Substitutions in a minibinder against the Pseudomonas aeruginosa TusC homolog

The target, the TusC homolog from Pseudomonas aeruginosa: MSQSLLIISRQSPWSGPSAREALDIALAGGAFDLPVGMLFLDDGAFQLAPGQHPAHLQQKDLQANLQALPMFGVDDLYVSARSLRERGLAEERLALAVEVLDDQALRDLLQRYDQVITL

The starting binder, 65 residues long: MSFFDRVLSEIRRILVAKGRRPEFERAAEPMDAFAELNGGDPDSPDVVRVMSAVLIFFRLYFLNQ

This is the structural model for those sequences.
Amino acid sequence: MSQSLLIISRQSPWSGPSAREALDIALAGGAFDLPVGMLFLDDGAFQLAPGQHPAHLQQKDLQANLQALPMFGVDDLYVSARSLRERGLAEERLALAVEVLDDQALRDLLQRYDQVITL
Amino acid sequence: MSFFDRVLSEIRRILVAKGRRPEFERAAEPMDAFAELNGGDPDSPDVVRVMSAVLIFFRLYFLNQ
Repeated sequence: MSQSLLIISRQSPWSGPSAREALDIALAGGAFDLPVGMLFLDDGAFQLAPGQHPAHLQQKDLQANLQALPMFGVDDLYVSARSLRERGLAEERLALAVEVLDDQALRDLLQRYDQVITL
Repeated sequence: MSFFDRVLSEIRRILVAKGRRPEFERAAEPMDAFAELNGGDPDSPDVVRVMSAVLIFFRLYFLNQ
């Protein structure tokens, strides 16, 4: 059976290439039907900012490309509820369909994957 | 011939040679859709970067089996 992979994307769109690199890896794995999930954590939550949020204006191309995740079969998408609260982001206004996890659900999520990498 | 086309051709050649054409056809569909998401331009920087990641991932994952 294929090994499952959780990609934790922790960087804001303006903190360098890591947000884009996390997306590229997720799309590549999904293209070949590997079980890939993606968790937006810490400043990575800004990648999900709604269209009128200043963070969206700094990453229009990234957010457009994030919409490709379901096309590549990467549907297991998550965000930390704490990360959203600390950044003033409303979960009902996010730019991407993700499951919002409290800290306990996040700990449980990490145990469900064979490999976890953080970018 | 674009980098996009070269990547698809390499993956197709290898998977077809291994009797795995359906896997190629499934993988090609989202790659075509991604190029369309980026203005239908297979040479856009975003498309080139994703296809590079796909090719590297494919070589590491499938050729080492």

The site is built from two helical stretches of the target. One runs from the charged R20 and D24 through L27, A28, G29, G30 and A31 to F32, with D33 and L34 in the loop beyond. The other presents A64, N65, A68, M71 and F72. The binder meets this largely nonpolar surface with its second and third helices, plus I11 from its first. All structures and binding effects here are computed, not measured at the bench.

Each round makes one substitution in the working design, meaning the best variant so far.

Round 1 is V50Y, in helix 3, where the valine rests against target L27. The modelled interface after V50Y is plausibly far less stable, so the valine stays. No reliable pose emerges, which leaves no new contacts to inspect. A reasonable guess is that the tyrosine ring needs more room than there is between the two proteins.

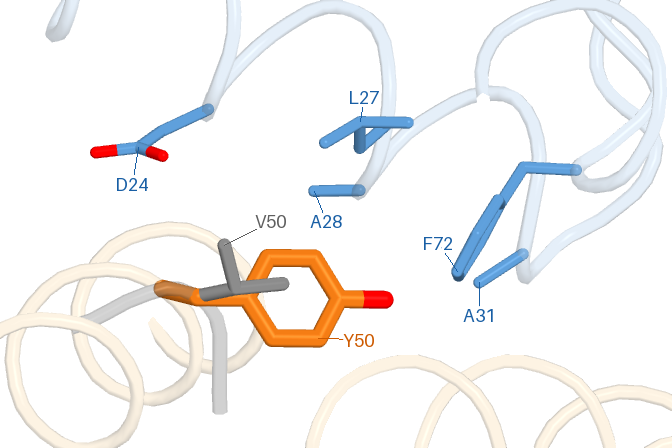
V50Y with target D24, L27, A28, A31 and F72, showing the old side chain in gray, the new one in orange and target residues in blue. Here and below, any dashes link polar atoms that lie close in one sampled model; the text counts only contacts that most of the models share.

Round 2 is D46A, also in helix 3. The aspartate forms a salt bridge with target R20 and lies near the negative target D61. Predicted affinity improves slightly, and D46A joins the working design. The alanine only grazes target R20 and N65, while binder F34 gains target L27 and binder R49 stops packing against target D24. Relieving the repulsion from D61 may be worth a little more than the salt bridge.

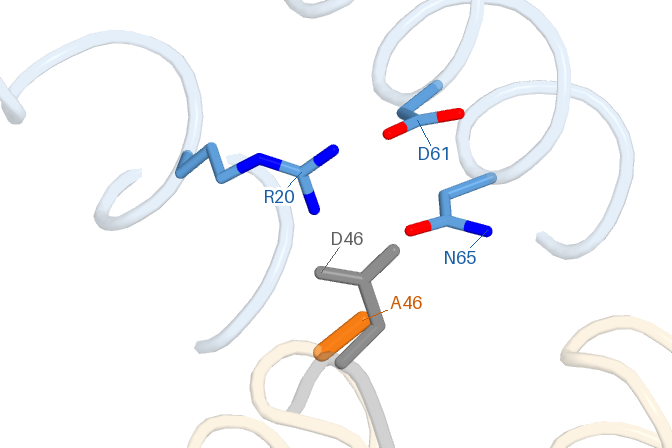
D46A with target R20, D61 and N65.

Round 3 tries I56R, at a helix 3 position with no consistent target contact. This binder is expected to bind less avidly than the working design, and I56 stays. The arginine finds no steady partner either, although binder A27 gains target A31 and binder Y61 hydrogen bonds to target S2. These contacts do not explain the loss. Perhaps the isoleucine supports the binder's own fold.

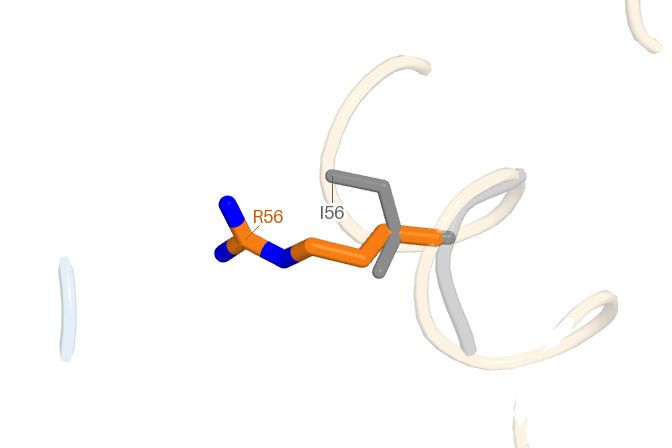
I56R, with no target residue near enough to draw.

Round 4 is A27W, in helix 2, where the alanine's methyl group touches target F32. In this model, A27W appears to leave the binder far worse at binding, and it is dropped. The binder can no longer be placed on the target with confidence. Alanine lets a helix approach its partner closely, and a tryptophan probably blocks that approach.

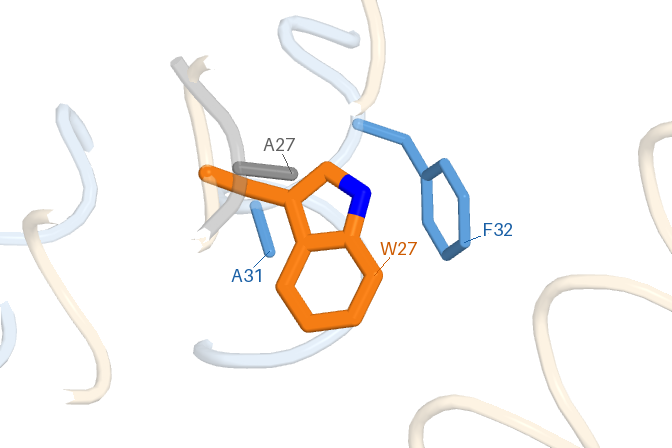
A27W with target A31 and F32.

Round 5 tests R49K in helix 3. The arginine lies against target R20 despite their shared positive charge. The predicted verdict is a large loss, so R49 remains. The lysine only brushes target D24. Binder P30, M31 and L37 pick up target M71, F72 and A68 respectively, while binder I11 and A27 both leave target F32. Arginine's flat guanidinium group can stack against another arginine as lysine's amine cannot, and losing that contact may let the binder shift.

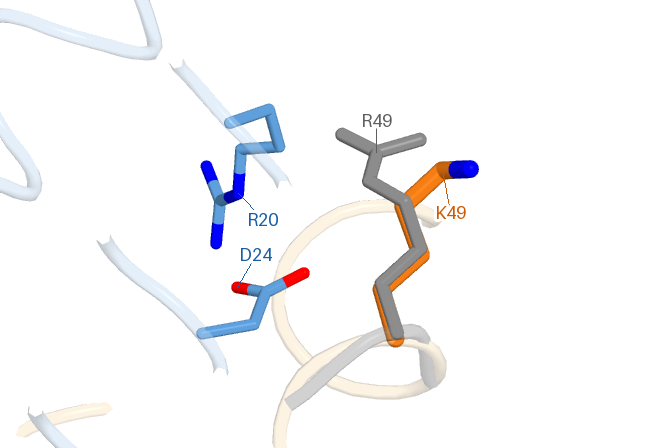
R49K with target R20 and D24.

Round 6 is P30F, replacing a helix 2 proline that sits against target F72. The computed interface is plausibly much less stable, and the substitution is set aside. The phenylalanine reaches target L27, A31 and F72, and new contacts elsewhere include a salt bridge from binder R49 to target D24. However, binder I11 and A27 lose target F32, and binder R26 loses its salt bridge to target D33. The rigid ring seems to make room for itself by displacing its neighbors.

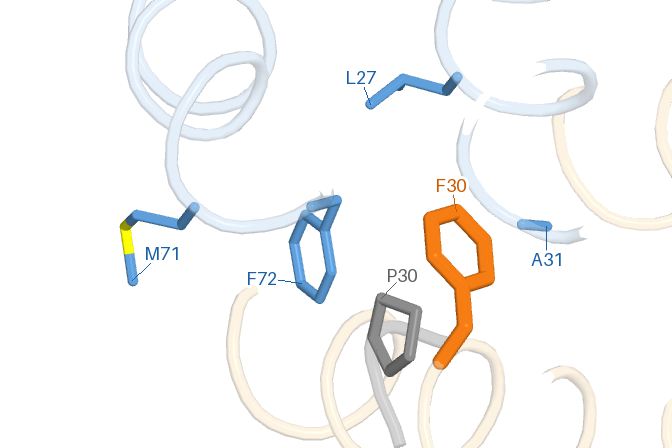
P30F with target L27, A31, M71 and F72.

Round 7 makes L37Y in helix 2, where the leucine skims target A64, N65 and A68. Predicted affinity is essentially unchanged, and the working design keeps L37. The tyrosine lies against target A64 and M71 and hydrogen bonds to the A64 backbone. Meanwhile, binder F34 trades target L27 for M71, and binder N38 loses its hydrogen bond to target N65. The gains and losses likely cancel.

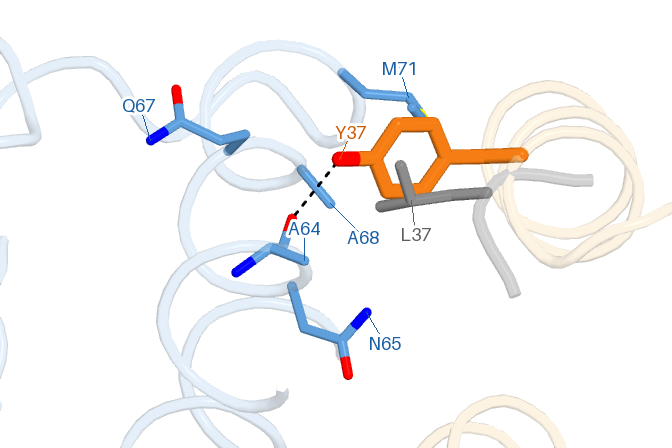
L37Y with target A64, N65, Q67, A68 and M71.

Round 8 is Q65M, at the binder's C-terminus, where the glutamine has no lasting contact with the target. By prediction, this variant should bind about as avidly as the working design, and it is not carried forward. The methionine also stays unengaged, though binder Y61 gains a hydrogen bond to target S2. A chain end is probably too mobile to profit from a more hydrophobic side chain.

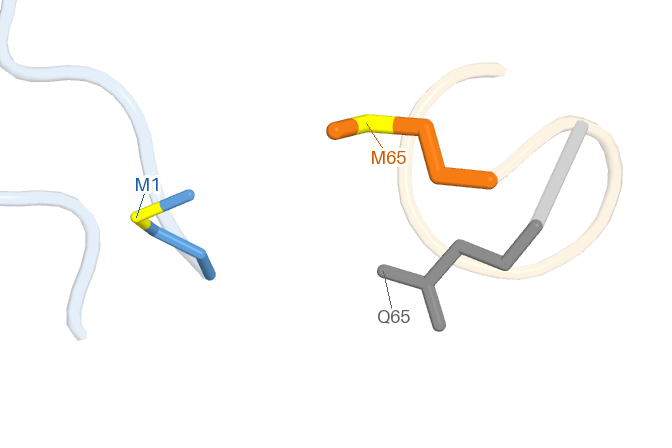
Q65M with target M1.

Round 9 tries I11G, removing the helix 1 side chain that touches target F32. In the model, this leaves the binder much worse at binding, so I11 is retained. The glycine makes no steady contact. Binder M31 now meets target F32, among other rearrangements, but binder R26 loses its salt bridge to target D33 and binder F57 leaves target A28. Glycine probably opens a cavity beside F32, and its flexibility may also weaken the helix.

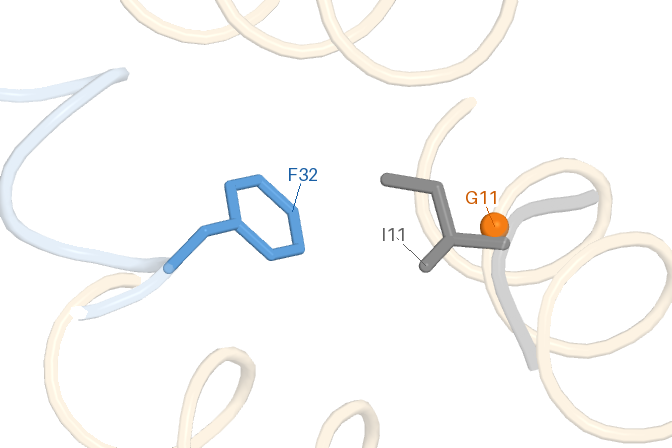
I11G with target F32.

Round 10 is I11W, replacing the same isoleucine against target F32. The computed verdict is a large loss, and I11 stays again. This time there is no trustworthy pose to examine. Taken with the glycine result, it suggests a space suited to a medium-sized hydrophobic side chain, which glycine leaves empty and tryptophan overfills.

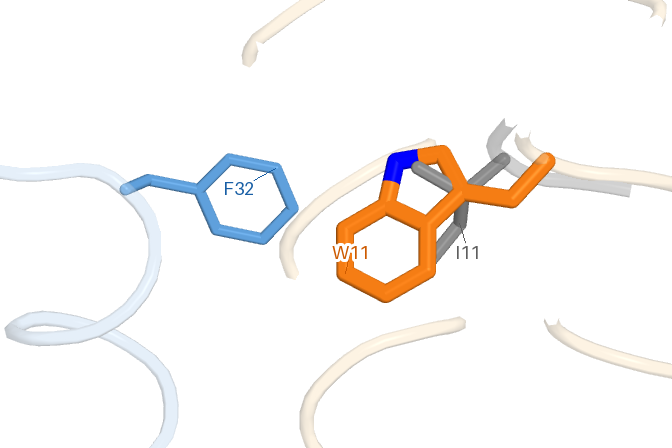
I11W with target F32.

Round 11 tests F57I in helix 3, where the ring covers target A28, G29 and L34. The modelled interface is plausibly as stable as before, and F57 is kept. Of those partners the isoleucine holds only A28, but binder A27 gains target A31 and binder V50 gains target L27. Slightly closer packing nearby may make up for the smaller side chain.

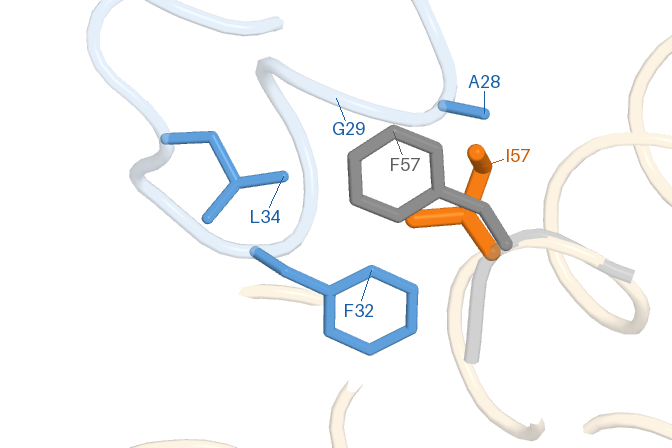
F57I with target A28, G29, F32 and L34.

Round 12 is Y61L, a turn further along helix 3. In the working design, the tyrosine makes only glancing contact with target L34. Predicted affinity improves, and Y61L is carried forward alongside D46A. The leucine settles against target F32, and binder F57 now reaches target I25. A compact aliphatic side chain probably fits this nonpolar patch better than a long ring tipped with a hydroxyl.

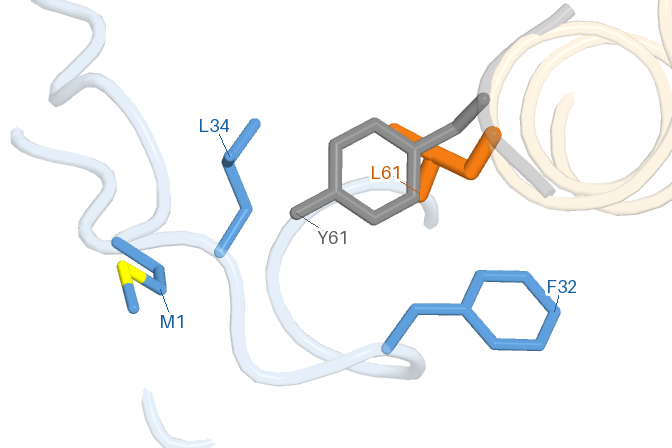
Y61L with target M1, F32 and L34.

Round 13 makes P30K, at the helix 2 proline that contacts target F72. This binder is expected to bind more avidly than the working design, and it takes its place. The lysine runs along target A31 and F72, hydrogen bonds to the backbone of target G30 and forms a salt bridge with target D33. Binder M31 also gains target F72. A flexible chain can likely follow a surface that the phenylalanine ring could not, and replacing proline may ease strain in the helix. This round alone cannot separate those effects from the charge.

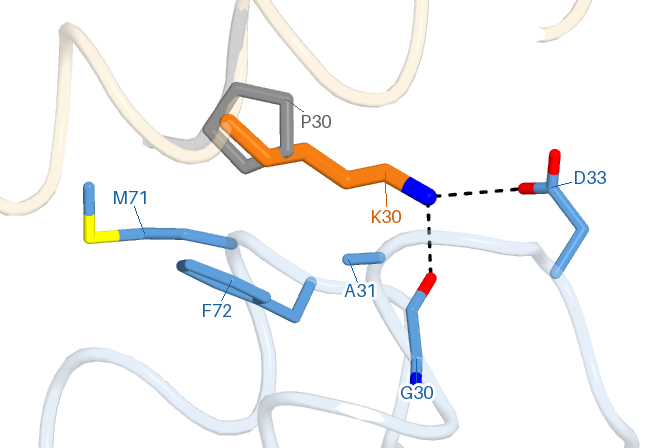
P30K with target G30, A31, D33, M71 and F72.

Round 14 is V54L, in helix 3, where the valine contacts target A28 and F32. In this model, the binder appears no better or worse at binding, so V54 stays. The leucine keeps F32 but gives up A28, and binder R26 gains packing against target D33. The position seems to tolerate one extra carbon without benefiting from it.

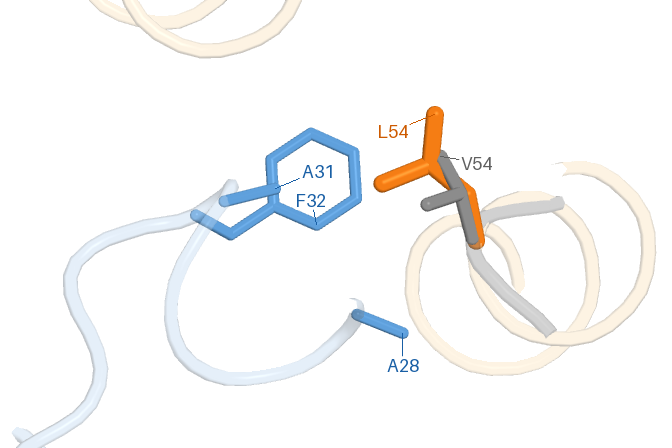
V54L with target A28, A31 and F32.

Round 15 tries K30M. The lysine has nonpolar contacts with target A31 and F72 and polar ones with target G30 and D33. The predicted verdict is neutral, and K30 remains. Methionine preserves the nonpolar contacts and loses the polar ones. Binder R26 now hydrogen bonds to the backbone of target G30 and A31, while binder I11 and R49 lose their packing against target F32 and R20 respectively. A long, flexible chain may therefore matter more here than charge, with R26 possibly covering the polar role.

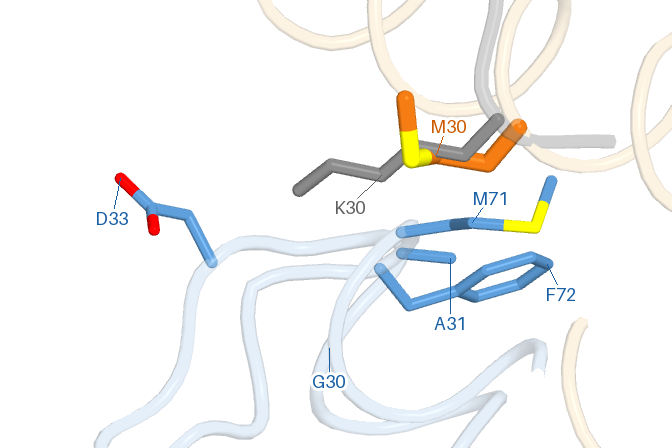
K30M with target G30, A31, D33, M71 and F72.

Round 16 is V50N, at the helix 3 valine that now rests against target D24 and L27. The computed interface is plausibly about as stable as before, and V50 is kept. The asparagine only lightly touches target D24, L27 and F72. Elsewhere, binder K30 gains a hydrogen bond to the target F72 backbone, while binder M31 loses F72 and binder F57 loses target I25 and F32. Since a small polar residue is tolerated and tyrosine is not, size is probably the main constraint.

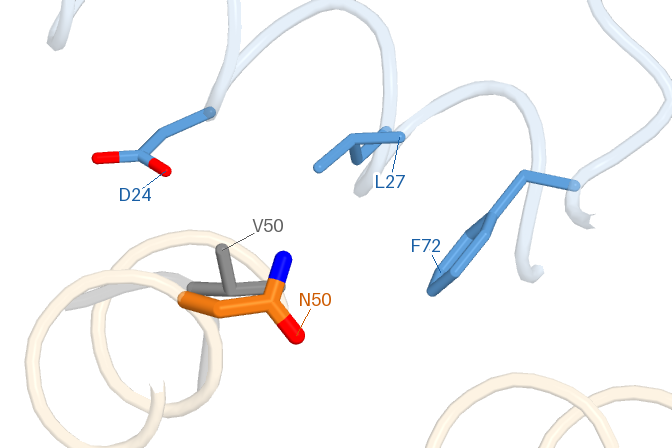
V50N with target D24, L27 and F72.

The best design overall is D46A/Y61L/P30K, which has a confidently modelled interface and is predicted to bind far better than the start. Its sequence: MSFFDRVLSEIRRILVAKGRRPEFERAAEKMDAFAELNGGDPDSPAVVRVMSAVLIFFRLLFLNQ

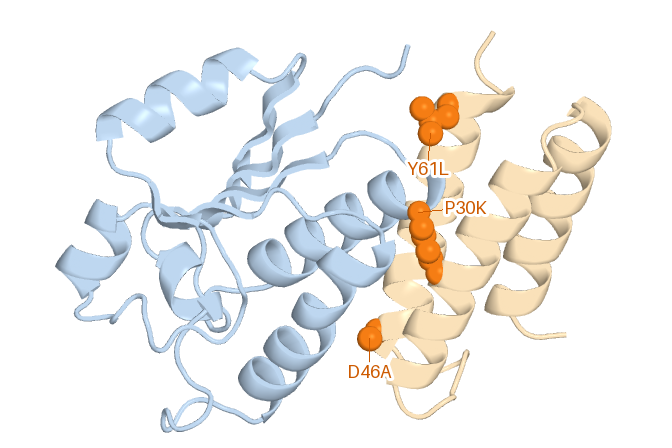
The final complex, with the target in pale blue, the binder in pale orange and the side chains changed by D46A/Y61L/P30K as orange spheres.

For this target, the predictions favor a close hydrophobic fit around target F32, supplied by binder I11, A27, V54, F57, F58, L61 and F62. That means a medium aliphatic side chain at 11, a small one at 27 and leucine over tyrosine at 61, with some latitude among nonpolar residues at 54 and 57. Binder K30, M31 and F34 cover target F72, and position 30 does best with a long, flexible chain, either lysine or methionine.

At the polar edges, the favored design pairs binder R26 with target D33 and binder N38 with target N65. It keeps arginine at 49 against target R20, a small residue at 50 and, by a slight margin, alanine over aspartate at 46. The predictions argue against aromatic bulk at binder positions 11, 27, 30 and 50, and against glycine at 11, lysine at 49 and arginine at 56.